The target is a DUF4806 domain-containing protein from Ignelater luminosus, possibly just one domain of it, and the starting design is a nanobody of 126 residues.

Target sequence: MKTKRLSTIGGSSVRNTTMNMLKYLLTNQVAMKFNWSGKDKKPFKKTKMCCAIIDAVKLPYGTSGPHTSYLSDKVIKESIQDWLKLAKSRYTYNLKKDT

Starting nanobody: QVQLQESGGGLVQAGGSLRLSCAASGSILEFFASGWYRQAPGKEREFVAGITPSDRTDYADSVKGRFTISRDNAKNTVYLQMNSLKPEDTAVYYCAVGIPGDPDEDVISPDDVDYWGQGTQVTVSS

Structure prediction before any mutation:
């Protein structure tokens, strides 16, 4: 089960956990091709990977009750947006480290 | 990092069959549009077959009815079953994957490929 395997990736917070999953699944070079909404880039929100990350982050906290998911969804979305936004900076840093 | 390893290539007589495999590590292949490209000596790399994250398939006209692409998500592997092989099918076959912005979207252009395999030789003798 992909969601269950992803959910074993831990972190110190919802934000940190989300970013750890993204690090596992994406290279910086591929991540630079996306943003959340798809304005001028590929829309990450539409990907099957995005859906799987959201489900996996929420799995330890349960999936019942529509009112409890709002705050988690917002933090997850913002974490993805921030992580994607900085992908070029991380790619540039790794190029220096590899040379 | 995503790594793709092709296997199943080799020498076969015309009219024969081969099954190519592409196993992925470092990510989950189910999220990728996956495909096979081939390059014969002196020719440009050309699309052979593709499968989307939603399991839609597409084929080059030259291989329709003879080749079948499939995916086993549990094994994180994509396959190309090649039947009724002809000498013109002789080429290096490359596994190719890319994350589409929409799971129904095909990955047809080489520019949409995020990761390439190393290639496996297929030789069809008369």

Numbering runs sequentially along each chain and follows no antibody scheme. All structures and binding effects here are computed predictions, not experimental findings.

The nanobody sits on the target mainly through CDR1 and CDR3. In CDR1, Ile28 and Phe31 lie against hydrophobic side chains and lysine stems, while Glu30 forms salt bridges with the target's Lys2 and Lys48. In CDR3, Ile99, Asp114 and Tyr115 meet a patch around the target's Val30 and Phe34. Each step mutates the working design, meaning the best one so far, and is compared with it.

In CDR1, Ser27 hydrogen-bonds to the backbone of the target's Leu25, and Glu30 pairs with its Lys2 and Lys48. Is S27W with E30R affinity-enhancing, affinity-reducing or neutral? The prediction is affinity-reducing, with no reliable pose. Arginine puts a positive charge beside the lysines, a plausible cause, although the bulky tryptophan may contribute too.

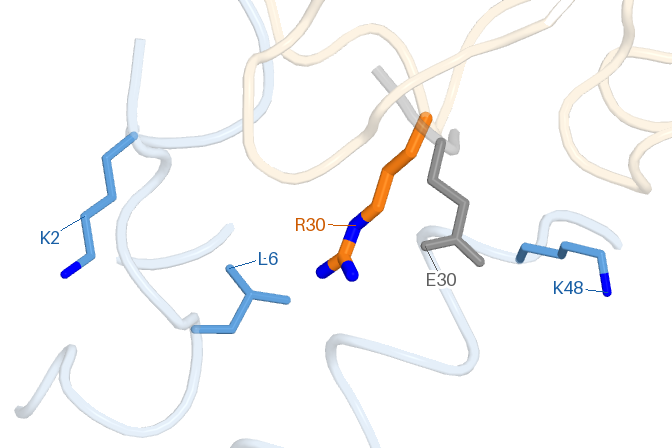
E30R is shown near the target's Lys2, Leu6 and Lys48, with the old side chain gray, the new one orange and target residues blue. Only one of the repeated predictions is pictured each time, with dashes for its possible hydrogen bonds; the text counts only contacts that most of the models share.

The binder's Phe31 rests against target residues Lys2, Lys48, Met49 and Ala52, while its Tyr115 hydrogen-bonds to the target's Thr27 and covers Val30. What happens to binding with F31Q and Y115Q? It probably deteriorates sharply, and the model finds no convincing complex. Flexible, polar glutamines are likely poor substitutes for broad rings, but the blame cannot be divided between them.

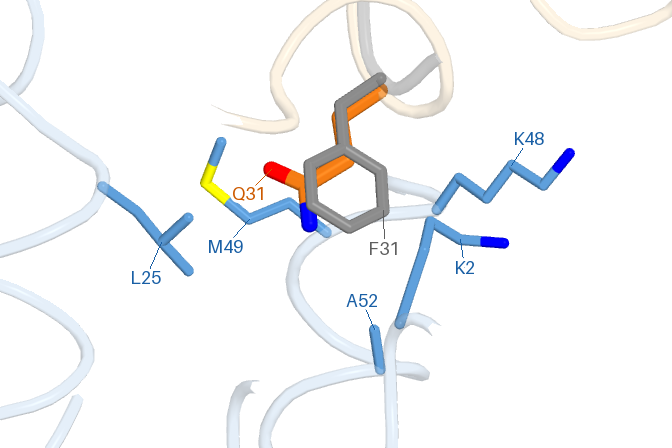
F31Q is laid onto the earlier pose, beside the target's Lys2, Leu25, Lys48, Met49 and Ala52.

Gly101 in CDR3 only grazes the target's Phe34, Lys42, Pro43, Lys46 and Thr47. Does G101D leave binding unchanged? No, predicted binding falls steeply and the placement becomes uncertain. An acid might seem to suit the nearby lysines, but there may be no room for a side chain, or the loop may need glycine's backbone freedom.

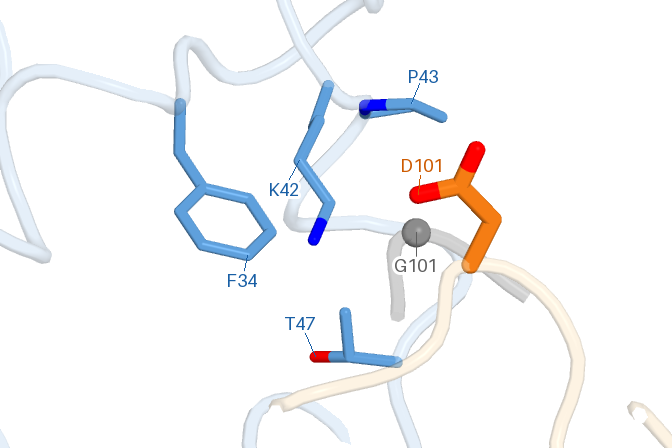
G101D appears with the target's Phe34, Lys42, Pro43 and Thr47.

Gly26 in CDR1 brushes the target's Tyr24, and Pro53 in CDR2 brushes its Lys48. Should G26W and P53N go into an affinity-maturation round? They are optional, as predicted binding seems unaffected, and the working design stays. Trp26 lies against the target's Arg5, Leu6, Ile9 and Tyr24, and Asn53 against Lys48. Smaller gains appear elsewhere, while the binder's Ile28 leaves the target's Lys2. A larger footprint need not mean a better design.

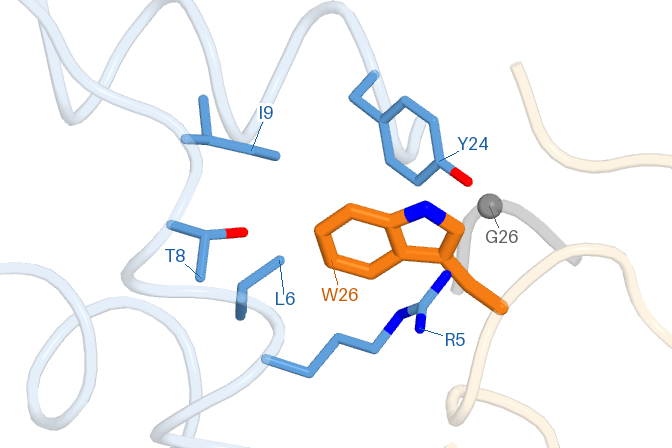
G26W is shown with the old binder laid onto the new pose, near the target's Arg5, Leu6, Ile9 and Tyr24.

The binder's Phe31 sits between the target's Met49, Ala52 and the stems of Lys2 and Lys48. Is binding preserved, improved or reduced following F31I? It is greatly reduced in the model, which cannot settle on a pose. This mutation stands alone, so hydrophobicity is apparently not enough: a short, branched side chain probably cannot fill the space of a flat ring.

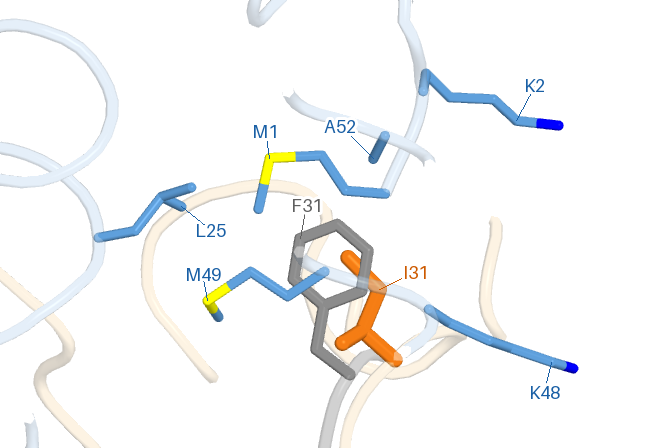
F31I is drawn among the target's Met1, Lys2, Leu25, Lys48, Met49 and Ala52.

Asp114 in CDR3 touches the target's Val30 and forms a salt bridge with Lys33. Should D114E, together with F31L at the binder's ring beside target Met49, be considered a gain-of-binding variant? No, it is predicted to lose binding and has no dependable pose. Glutamate keeps the charge but lengthens the reach, and leucine gives up the ring. Either could matter.

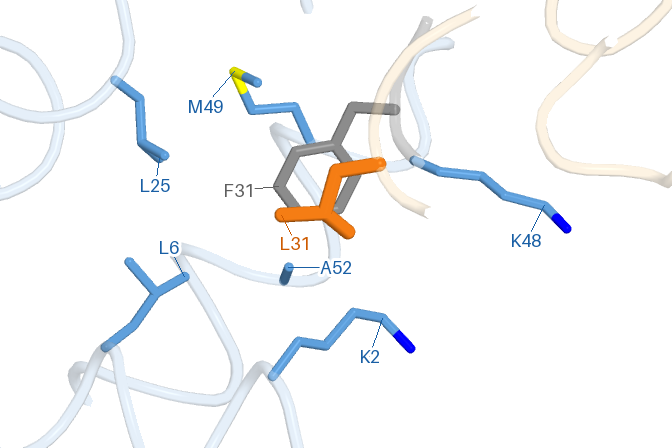
F31L is shown with the target's Lys2, Leu6, Leu25, Lys48, Met49 and Ala52.

The binder's Ser27 and Tyr115 hydrogen-bond to the target's Leu25 backbone and Thr27, respectively. How should S27R with Y115Q be categorised? The model makes it affinity-reducing and leaves the pose unresolved. Losing the tyrosine ring is one suspect, and adding positive charge against a lysine-rich target is another.

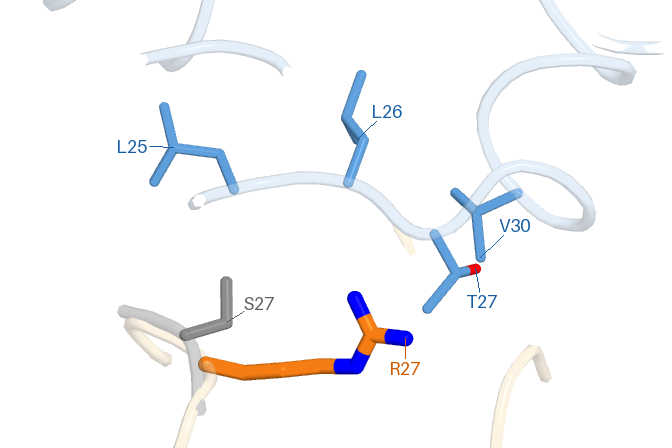
S27R appears beside the target's Leu25, Leu26, Thr27 and Val30.

In CDR1, Ile28 contacts the target's Lys2, Leu6 and Leu25, and Phe31 contacts its Lys2, Lys48, Met49 and Ala52. What happens to binding when the binder carries I28V and F31Y? It probably stays level, and neither mutation is kept. Val28 reaches only the target's Leu25, while Tyr31 holds Lys48, Met49 and Ala52 and trades Lys2 for Leu25. That tyrosine is tolerated suggests the aromatic ring is what position 31 needs.

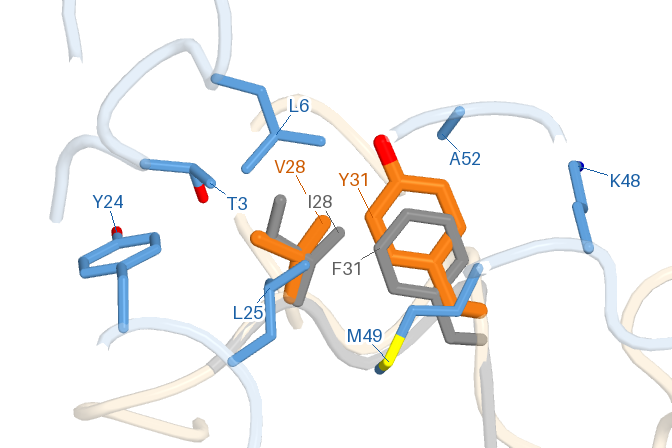
F31Y and I28V are drawn with the target's Leu6, Tyr24, Leu25, Lys48, Met49 and Ala52.

Tyr115 in CDR3 lies across the target's Thr27 and Val30, hydrogen-bonding to the threonine. Does Y115V leave binding unchanged? No, computed binding drops heavily, and no trustworthy pose remains. Valine has neither the ring's reach nor its hydroxyl, and this lone mutation suggests that one or both are important.

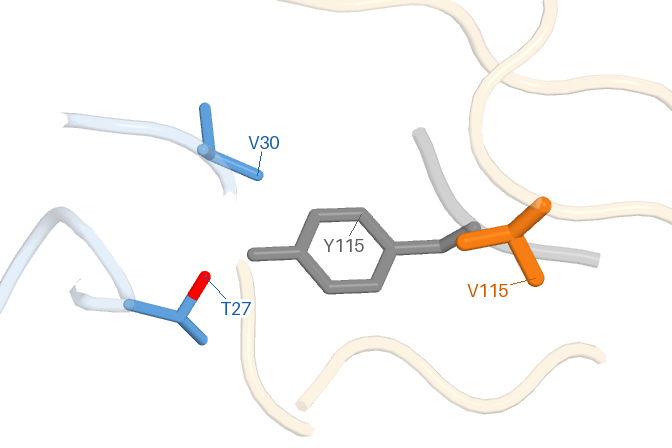
Y115V is shown next to the target's Thr27 and Val30.

Pro100 in CDR3 makes only glancing contact with the target's Phe34 and Thr47, while Tyr115 leans on its Thr27 and Val30. Do P100L and Y115K belong in a maturation round? No, they seem to undermine predicted binding severely, and the model cannot place the binder with confidence. Removing the tyrosine could be enough, though losing proline may also loosen the loop.

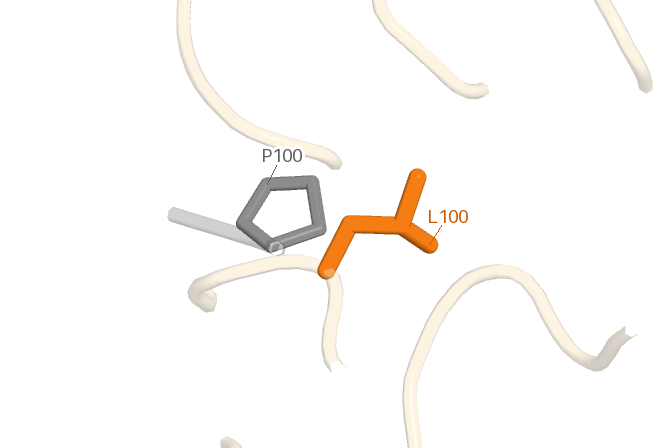
P100L is laid onto the earlier pose, with no target residue close enough to draw.

The binder's Ile28 and Phe31 share the target's Lys2, with the former also touching Leu6 and Leu25 and the latter Lys48, Met49 and Ala52. Is binding preserved, improved or reduced following I28L and F31L? The predictions say reduced, with the pose in doubt. This fits a need for a ring at position 31, although the effect of I28L is not isolated.

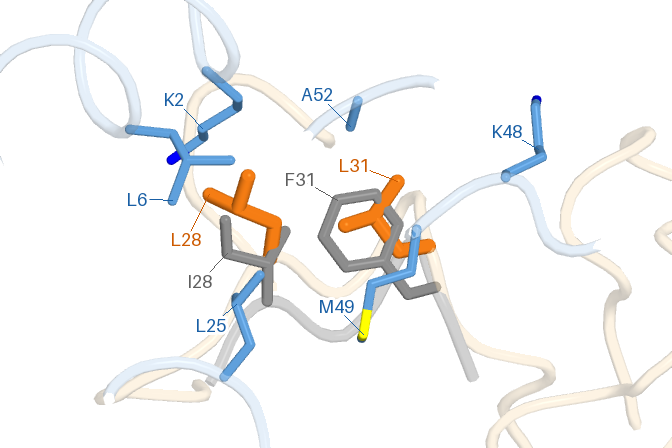
F31L and I28L appear with the target's Lys2, Leu6, Leu25, Lys48, Met49 and Ala52.

Ile99 in CDR3 nestles against the target's Phe34 and Met49, and its backbone hydrogen-bonds to Lys42. Is I99L a gain-of-binding variant? Yes, the predicted gain is large, and this becomes the working design. Leu99 keeps those contacts and also reaches the target's Val30. Moving the branch one carbon farther from the backbone probably fits this hydrophobic patch better, with no change in size.

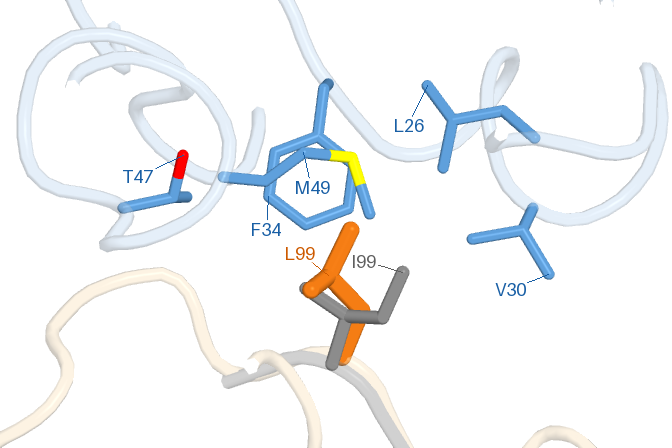
I99L is drawn with the target's Leu26, Val30, Phe34, Thr47 and Met49.

In this working design, Ile28 only skims the target's Tyr24 and Leu25, and the binder's Ala33 makes no lasting contact. Is I28F with A33S affinity-enhancing, affinity-reducing or neutral? It is neutral in the model and is not carried forward. Phe28 spreads over the target's Lys2, Arg5, Leu6, Tyr24 and Leu25. The binder's Ser33 stays clear, and its Ser27 regains the hydrogen bond to target Leu25. These added contacts bring no evident benefit.

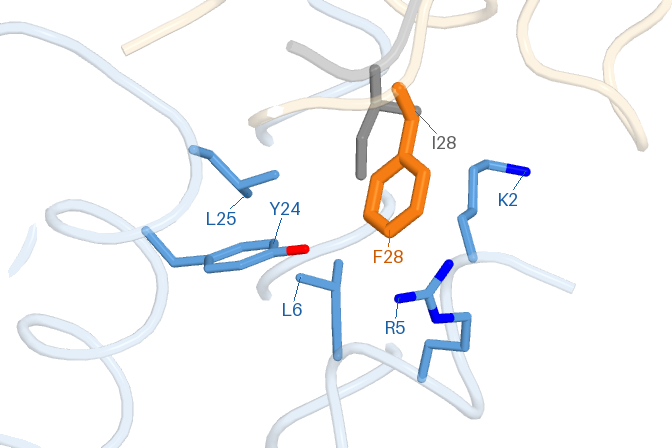
I28F is shown against the target's Lys2, Arg5, Leu6, Tyr24 and Leu25.

In CDR3, Asp112 lies at the fringe of the target's Lys42, and Asp114 touches its Val30 and pairs with Lys33. What happens to binding with D112L and D114S? It probably deteriorates badly, and no credible pose emerges. Both mutations remove negative charge near lysines. The missing salt bridge is a likely cause, but the pair does not single it out.

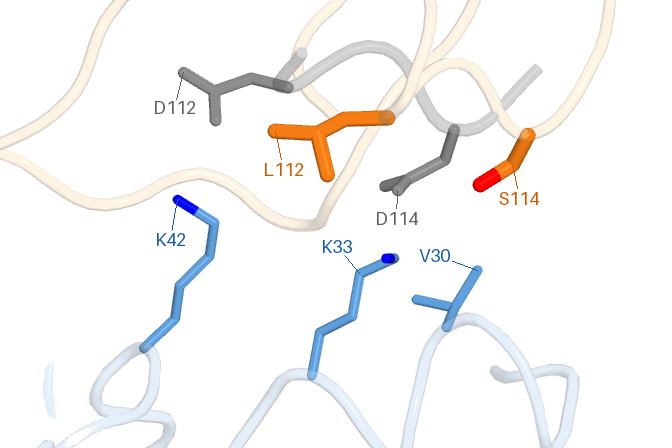
D114S and D112L appear with the target's Val30, Lys33 and Lys42.

The binder's Ile28 still sits loosely by the target's Tyr24 and Leu25. Does I28F alone leave binding unchanged? Yes, predicted binding is about the same, so isoleucine stays. The ring meets the target's Lys2, Arg5, Leu6 and Leu25, but the binder's Phe31 loses Leu25. One gain may simply offset a neighbour's loss.

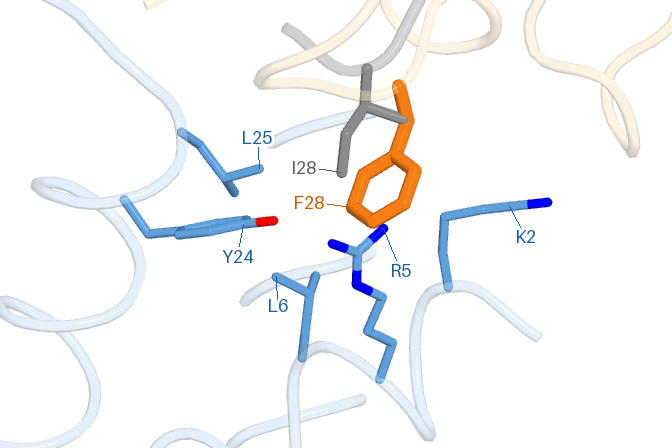
I28F is drawn with the target's Lys2, Arg5, Leu6, Tyr24 and Leu25.

Neither Thr52 in CDR2 nor Val107 in CDR3 touches the target consistently. Should T52S and V107L go into a maturation round? Yes, they seem to boost predicted binding, and both join the working design. The new residues also stay off the target, so contacts do not explain the gain. An effect on loop shape is possible.

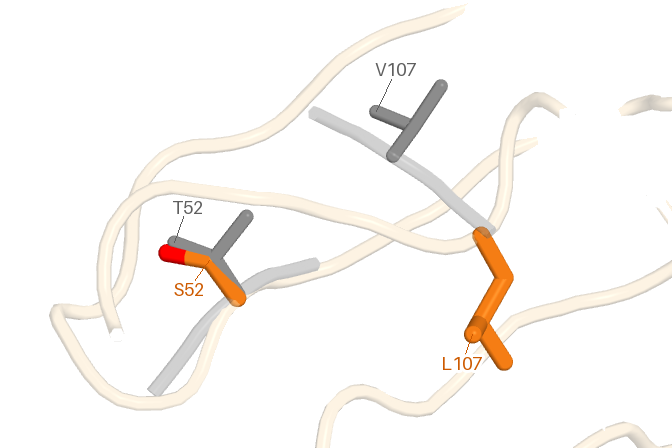
T52S and V107L are shown, with no target residue near enough to draw.

The binder's Ser27 now has no steady partner, and its Ile28 rests on the target's Met1 and Leu25. Is binding preserved, improved or reduced following S27L and I28F? It is predicted to be reduced. Leu27 makes no lasting contact, while Phe28 adds the target's Tyr24. Other contacts appear, but the binder's Glu30, Leu99 and Asp114 lose their packing against target Lys48, Met49 and Val30, respectively. Binder Arg71 also comes near the like-charged Lys48. The pair may shift the nanobody away from its better contacts.

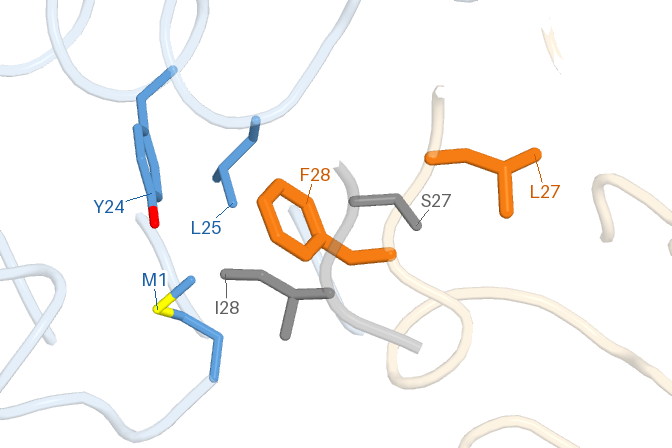
I28F and S27L appear with the target's Met1, Tyr24 and Leu25.

Ser27 in CDR1 and Ile108 in CDR3 both lack regular contact with the target. Is S27L with I108V a gain-of-binding variant? Yes, it gains binding in the model and becomes the working design. Neither new residue engages the target, so the reason is unclear and the credit is shared. Leu27 is evidently acceptable in this combination, which casts suspicion on Phe28 in the previous step.

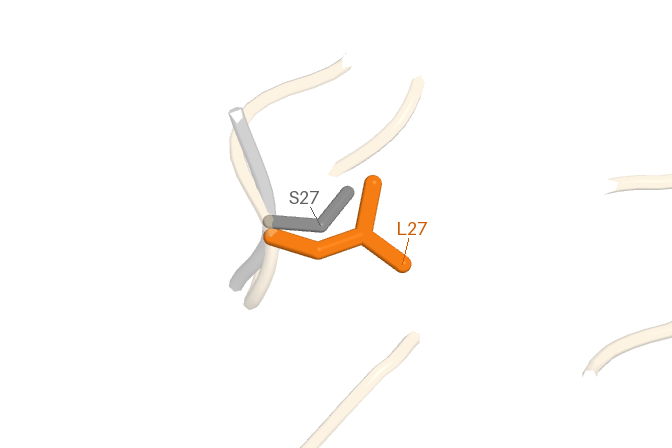
S27L is shown, with no target residue within drawing range.

The binder's Ile28 now lies against the target's Met1 and Tyr24, and Val113 in CDR3 just reaches its Lys33. How should I28F with V113A be categorised? It is predicted to be strongly affinity-reducing. Phe28 trades the target's Met1 for Leu25, and Ala113 has no steady contact. Despite some new contacts elsewhere, the binder's Glu30 loses its salt bridge and packing with target Lys48, and its Leu99 leaves Met49. Similar losses accompanied S27L with I28F, so the ring may displace the binder in these later designs, though V113A could contribute.

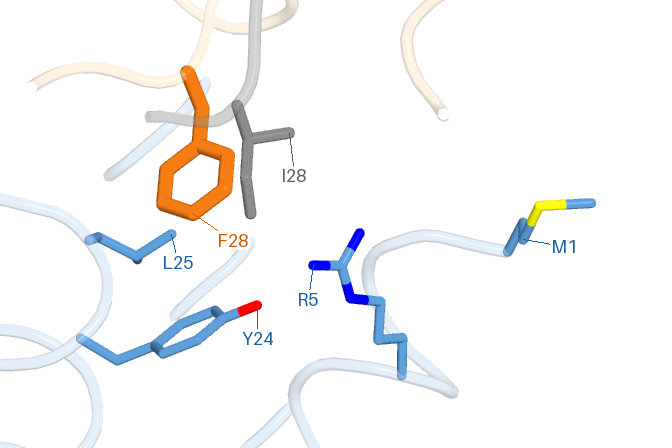
I28F is drawn with the target's Met1, Arg5, Tyr24 and Leu25.

The best design overall carries I99L, T52S, V107L, S27L and I108V. Its predicted binding is far better than that of the start, and its interface is modelled with confidence.

Final nanobody: QVQLQESGGGLVQAGGSLRLSCAASGLILEFFASGWYRQAPGKEREFVAGISPSDRTDYADSVKGRFTISRDNAKNTVYLQMNSLKPEDTAVYYCAVGLPGDPDEDLVSPDDVDYWGQGTQVTVSS

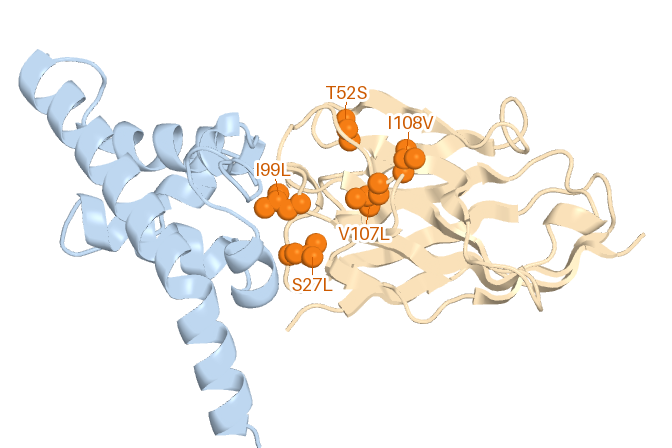
The final complex shows the target in pale blue and the binder in pale orange, with side chains that differ from the start as orange spheres.

For this target, the predictions favor hydrophobic packing flanked by acids that meet its lysines. Binder position 31 calls for an aromatic ring, phenylalanine or possibly tyrosine, against the target's Leu25, Lys48, Met49 and Ala52. Leucine is preferred to isoleucine at position 99, where it spans the target's Val30, Phe34 and Met49. Tyrosine at 115 supplies a hydrogen bond to target Thr27 and cover for Val30. The binder's Glu30 and Asp114 are best kept for their salt bridges, the first to target Lys2 and Lys48 and the second to Lys33, although neither is mutated alone.

The predictions argue against replacing the rings at binder positions 31 and 115 with aliphatic or polar side chains, reversing or removing the interface acids, and putting aspartate in place of Gly101. Extra bulk at positions 26 and 28 adds contacts without a predicted gain, so a moderate aliphatic residue suffices at 28. Mutations away from the interface can help in the model, provided the central packing and salt bridges stay in place.